Student: The target is bL21, a protein of the bacterial large ribosomal subunit. Its sequence: MYAIIRDRGMQYRVEPGQVLTIDLISAEPGSQIELGEVLLVGDAEQVKVGSPLVEGAVVRAEVLGEQKGDKIVVFRYRNKTRYRRRTGHRQRYTKIRISEIVA

The starting design is a 92-residue minibinder: NDFEDEMRELKKSNLPDKEFKKKAFELILDMMMKFNEVMEKKDKKGMSKKDLKKYHKKAVKLILKMAKYLKKKDFKNAMKEMKKFLKLLKEI

In silico complex, binder last:
Amino acid sequence: MYAIIRDRGMQYRVEPGQVLTIDLISAEPGSQIELGEVLLVGDAEQVKVGSPLVEGAVVRAEVLGEQKGDKIVVFRYRNKTRYRRRTGHRQRYTKIRISEIVA
Amino acid sequence: NDFEDEMRELKKSNLPDKEFKKKAFELILDMMMKFNEVMEKKDKKGMSKKDLKKYHKKAVKLILKMAKYLKKKDFKNAMKEMKKFLKLLKEI
């Protein structure tokens, strides 16, 4: 069974047991979360397509922990101080494991 | 088009029935995700709720027809519906 979910403007194709990386959330490793914006759920035999959301459908997941993205370099200039500054930045994400798709 | 190429590869793959059904459904999901992306951009640009519903109904109808043809391994008609879907994406 698969689902298409939407989380904060991003779409994901998911199935039970799958590990995803999503935008950071405030949740402890081991906790359970629900992803409630389900756009489609089903398999090759049966499919429900939402209008836009499938009513009563949720995707449950376990939080695995925080993950940082690849390091990028941010250049900043301060004309008044005449110095060059390099600041490393890594986007923060949350790793989750899909536990079940409830439809 | 990448979806058309995926359909051709699926036809050539000679996969066992279970694996074929899985990969065919994954293609369907990817197409629907692309449609949702296009519709979200049009929504942000001010497309009316009436037009959003109209295009969504059209896309769902084509996707369901394509899924039905793929289940029967009717690649000719599945590709026909896919081309209608791709044309719809361009019209939006």
């Amino acid at each position: 069974m698969y689902a298409i979910i939407r989380d904060r403007g991003m779409q994901y194709r998911v199935e039970p047991g799958q590990v995803l990386t999503i935008d950071l959330i405030s949740a402890e490793p081991g906790s359970q979360i629900e992803l409630g914006e389900v756009l489609l759920v089903g398999d090759a035999e049966q499919v429900k397509v939402g209008s836009p959301l499938v009513e009563g459908a949720v995707v449950r997941a376990e939080v695995l922990g925080e993950q940082k993205g690849d390091k990028i370099v941010v250049f900043r200039y301060r004309n008044k101080t005449r110095y060059r500054r390099r600041t490393g930045h890594r986007q923060r994400y949350t790793k989750i494991r899909i536990s079940e798709i409830v439809a | 088009n990448d979806f058309e190429d995926e359909m051709r590869e699926l036809k050539k793959s000679n996969l066992p029935d279970k694996e074929f059904k899985k990969k065919a459904f994954e293609l369907i999901l990817d197409m629907m995700m692309k449609f949702n992306e296009v519709m979200e951009k049009k929504d942000k640009k001010g497309m009316s709720k009436k037009d959003l519903k109209k295009y969504h109904k059209k896309a769902v109808k084509l996707i369901l027809k394509m899924a039905k043809y793929l289940k029967k391994k009717d690649f000719k008609n599945a590709m026909k519906e896919m081309k209608k879907f791709l044309k719809l994406l361009k019209e939006i």

Where does it sit?

Tutor: Its second and third helices lie against target strands bearing Y2, I4, Q11, R13, L40 and V49, and a loop bearing A44 and E45. All structures and binding effects here are computed, not measured. Each variant is compared with the best design so far, the incumbent.

Student: Does M33→Y in the binder improve or worsen binding?

Tutor: It worsens predicted binding. Methionine, in helix 2, lies against target I4, Q11, Y12 and R13. Tyrosine adds a hydrogen bond to Q11's backbone but loses Y12, and binder K22 and E26 let go of target Y2. A rigid ring may fit less comfortably than a flexible chain.

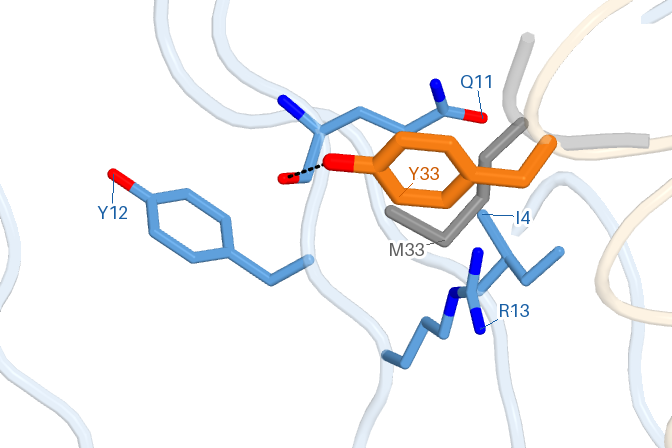
M33→Y beside target I4, Q11, Y12 and R13, with the old side chain gray, the new orange and target residues blue. In every panel, a dashed line is a polar contact in that particular model; the text counts only contacts that most of the models share.

Student: How does M32→F change affinity?

Tutor: It probably raises it. This helix 2 position already touches target I4 and L40, and phenylalanine also reaches V49, plausibly covering that hydrophobic patch more fully. This variant becomes the incumbent.

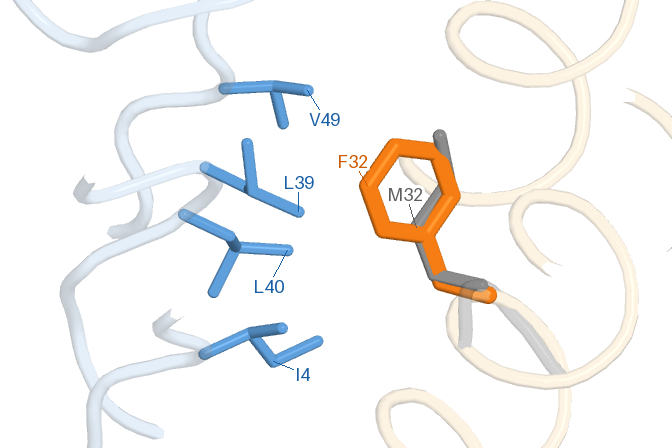
M32→F with target I4, L39, L40 and V49.

Student: Does E26→I compromise binding?

Tutor: No, it is predicted to strengthen it. The helix 2 glutamate hydrogen-bonds to target Y2 and pairs with R13, but sits near the like-charged E15. Isoleucine gives up those polar bonds and rests against Y2. Relief from repulsion may outweigh the loss. The substitution is carried forward.

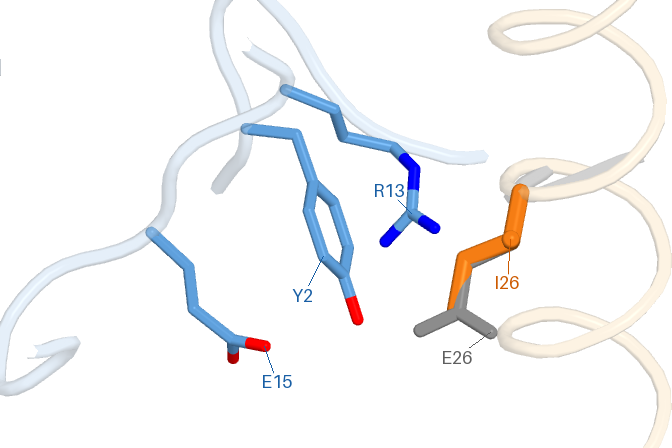
E26→I with target Y2, R13 and E15.

Student: Which way does binding move with L29→T?

Tutor: It stays about flat in the model. Leucine, midway along helix 2, contacts target Y2, I4, R13 and L40. Threonine loses Y2 but keeps I4 and L40 and hydrogen-bonds to R13, which may compensate. The incumbent keeps leucine.

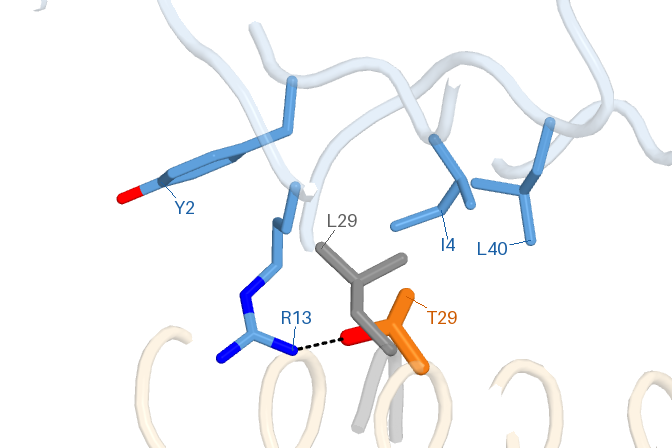
L29→T with target Y2, I4, R13 and L40.

Student: Any penalty from N1→S?

Tutor: None is predicted, and no bonus. Neither residue at the binder's tip makes lasting contact with the target, so the incumbent stands.

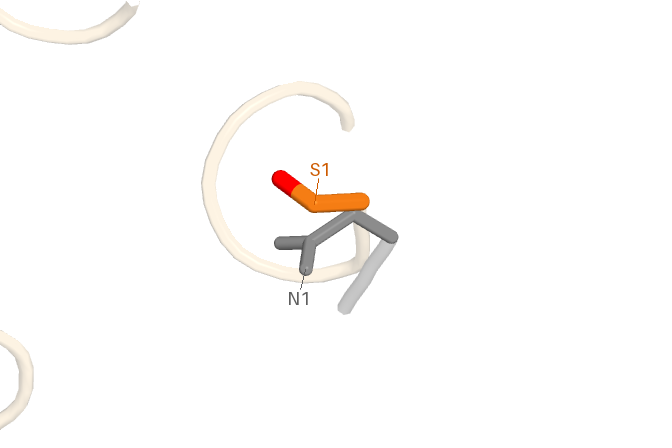
N1→S, with no target residue close enough to draw.

Student: After F20→L + E37→D, does binding go down?

Tutor: No, computed binding goes up. Both lie in helix 2, where position 20 stays clear of the target. E37 only grazes target Q11, whereas the shorter aspartate hydrogen-bonds to it, though binder K71 loses its salt bridge to target E45. The new bond could explain the gain, but neither substitution is tested alone. Both enter the incumbent.

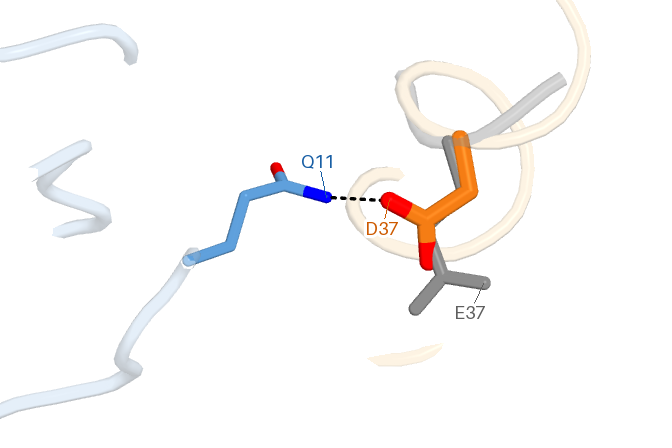
E37→D with target Q11.

Student: Is binding better or worse with L29→N + D30→N?

Tutor: Far worse, by prediction. N29 keeps target I4 and R13 but loses Y2 and L40, while N30 forfeits the salt bridge to R13. A polar amide on a hydrophobic patch and a lost charge pair could each hurt, and their shares are unknown.

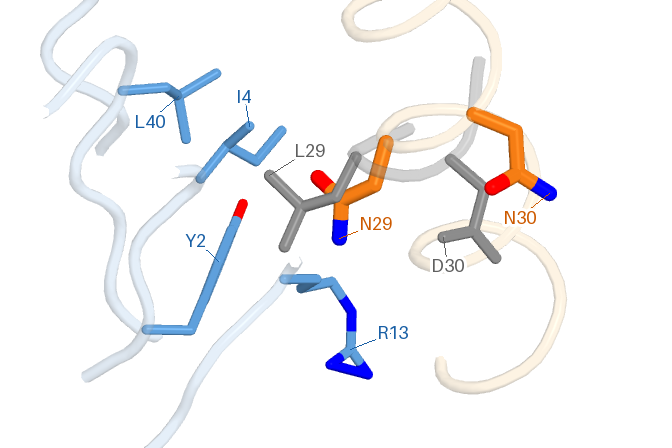
L29→N + D30→N with target Y2, I4, R13 and L40.

Student: What does K22→F do to affinity?

Tutor: It probably lowers it sharply. The helix 2 lysine just brushes target Y2, and phenylalanine settles against it. Meanwhile binder K21 loses target A44, and binder M33 loses target R13. The ring may shift the helix, though these contacts hardly explain so large a drop.

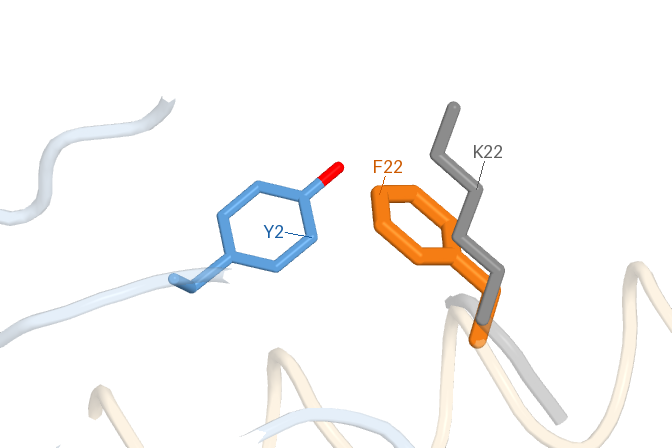
K22→F with target Y2.

Student: Is binding compromised by A67→G?

Tutor: Yes, the model says so. This helix 3 alanine lightly touches target A44 and V47; glycine does not. Binder F32 also loses target I4, and binder V60 loses target V49. Glycine's flexibility may loosen the helix and its neighbors.

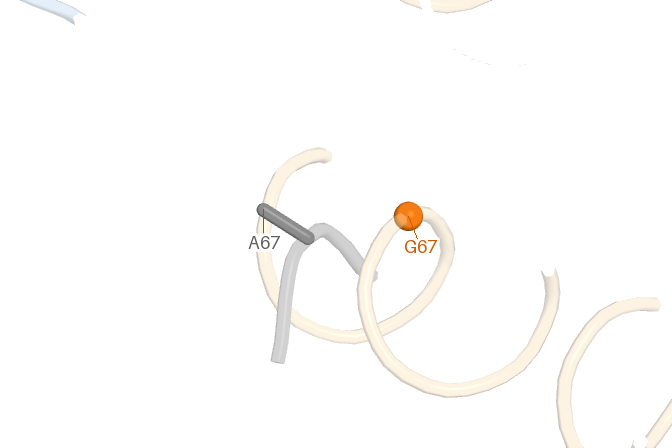
A67→G, with the old binder laid onto the new pose and no target residue close enough to draw.

Student: In which direction does F32→Y take binding?

Tutor: Essentially nowhere, as computed. The ring still covers target I4, L40 and V49, so the hydroxyl seems tolerated, although binder H56 loses its hydrogen bond to the backbone of target G50. Phenylalanine stays.

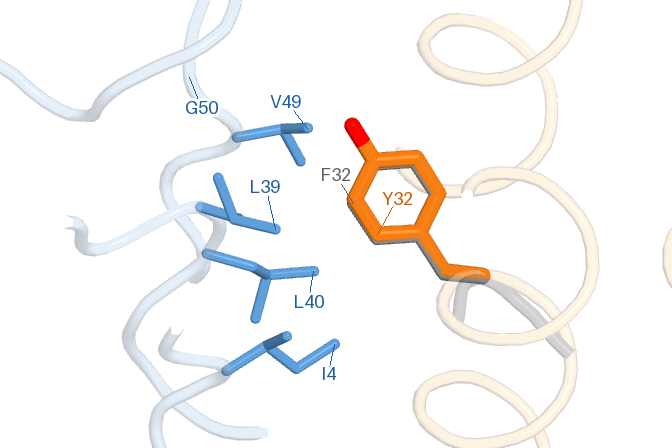
F32→Y with target I4, L39, L40, V49 and G50.

Student: Does M39→L carry a penalty?

Tutor: Neither penalty nor bonus is expected. This helix 2 position has no sustained target contact with either side chain, and small losses at binder N36 and H56 apparently cost little. The incumbent is unchanged.

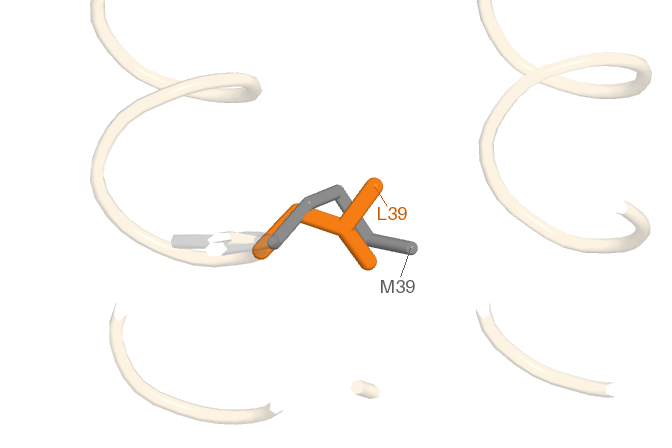
M39→L, with no target residue near enough to show.

Student: Does binding fall after M33→N?

Tutor: Yes, predicted binding falls steeply. The variant cannot be placed reliably on the target, so its contacts are unknown. Short, polar asparagine presumably cannot replace methionine's reach across target I4, Q11, Y12 and R13.

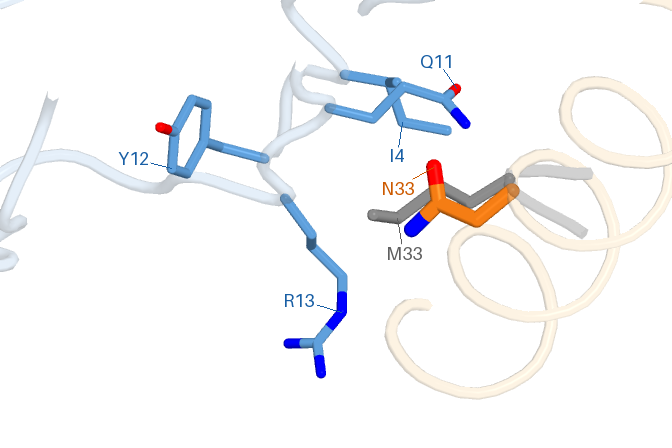
M33→N, laid onto the earlier design's pose, with target I4, Q11, Y12 and R13.

Student: Does K21→G + L29→G help or hurt?

Tutor: It hurts greatly in the prediction. G21 loses the salt bridge to target E45 and most contact with A44. G29 trades all of leucine's packing for a backbone hydrogen bond to target Y2, and binder I26 loses its contacts too. Two glycines may also destabilize helix 2, and the blame cannot be divided.

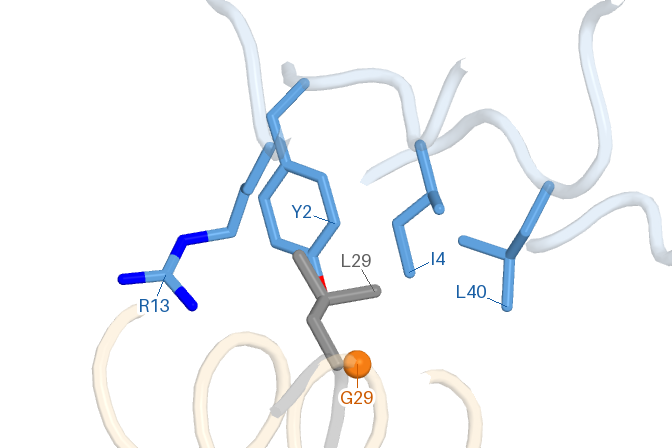
L29→G with target Y2, I4, R13 and L40.

Student: How does affinity respond to I26→W?

Tutor: It probably drops. Tryptophan touches target Y2 and R13, as isoleucine does in the incumbent, but binder L29 loses Y2. Binder K22 gains contacts, evidently not enough. The large ring may crowd a spot suited to a compact side chain.

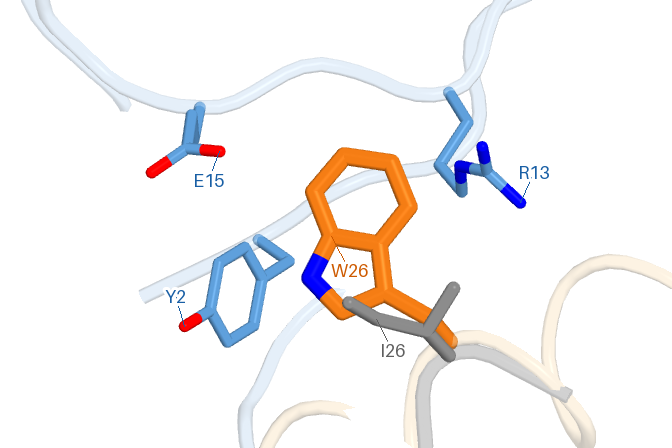
I26→W with target Y2, R13 and E15.

Student: Does I63→Q compromise binding?

Tutor: Yes, modelled binding weakens. This helix 3 isoleucine skims target L40 and V49, and glutamine loses even that. A nonpolar side chain may better seal the patch's edge or support the binder's fold.

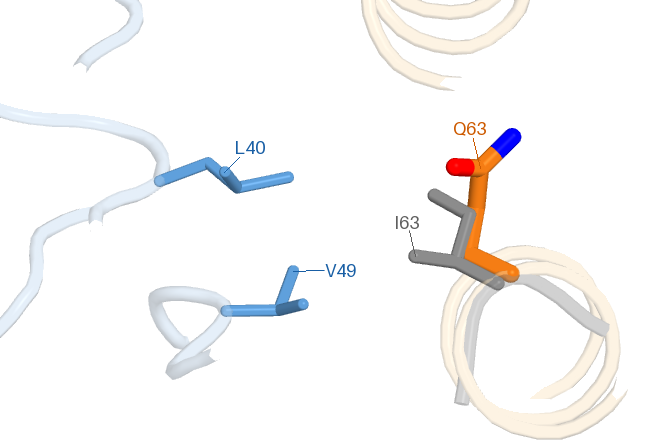
I63→Q with target L40 and V49.

Student: Where does binding go with N36→W?

Tutor: Downward, by prediction. The helix 2 asparagine hydrogen-bonds to target Q11. Tryptophan spreads over Q11, L39 and P52 but loses that bond, and binder M33 and D37 lose theirs to Q11 as well. The added surface apparently cannot repay the polar network.

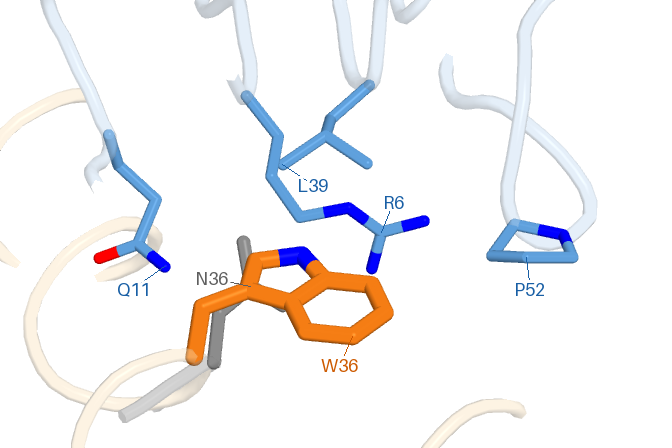
N36→W with target R6, Q11, L39 and P52.

Student: Any cost to F25→Y + N36→Y?

Tutor: Yes, a large predicted one. In helix 2, Y25 keeps phenylalanine's contacts with target Y2, G42, D43, A44 and V47, adding hydrogen bonds to the G42 and D43 backbone. Y36 bonds to the backbone of target L39 instead of to Q11. Binder K21, I26 and F32 each lose a contact. Bulk at 36 may again be disruptive, but neither substitution is isolated.

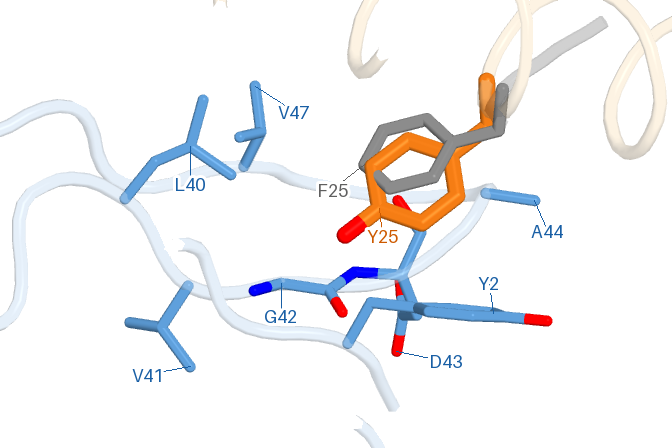
F25→Y with target Y2, L40, V41, G42, D43, A44 and V47.

Student: Which design is best overall?

Tutor: The one carrying F20→L + E26→I + M32→F + E37→D. It is predicted to bind far better than the start, with a confidently modelled interface. Its sequence: NDFEDEMRELKKSNLPDKELKKKAFILILDMFMKFNDVMEKKDKKGMSKKDLKKYHKKAVKLILKMAKYLKKKDFKNAMKEMKKFLKLLKEI

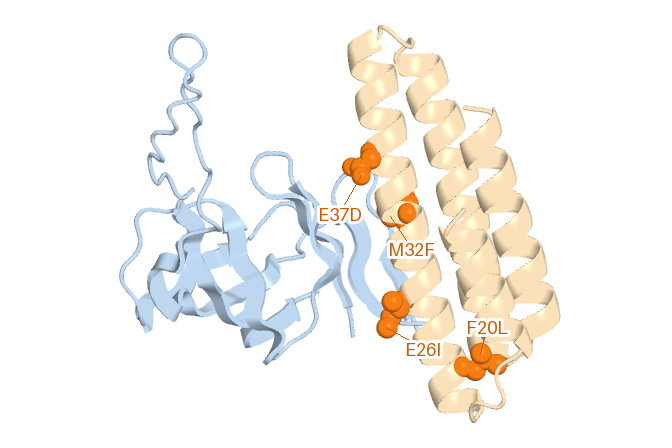
The final complex, with the target pale blue, the binder pale orange and side chains that differ from the start as orange spheres.

Student: So what does this target want from a binder?

Tutor: The predictions favor a largely nonpolar helix face over target Y2, I4, L40 and V49. On the binder, that means F25, compact isoleucine at 26, leucine or threonine at 29, phenylalanine or tyrosine at 32 and flexible methionine at 33, backed by V60, I63 and A67 in helix 3.

Around that core, the favored design pairs binder K21 with target E45, binder D30 with target R13, and the small polar binder residues N36 and D37 with target Q11, though several of these are tested only in combination.

The predictions argue against glutamate at binder position 26, large rings at 22, 26, 33 or 36, amides at 33 or 63, and glycine in the contacting helices. Extra contacts often come with losses elsewhere, so judge each substitution by the whole interface.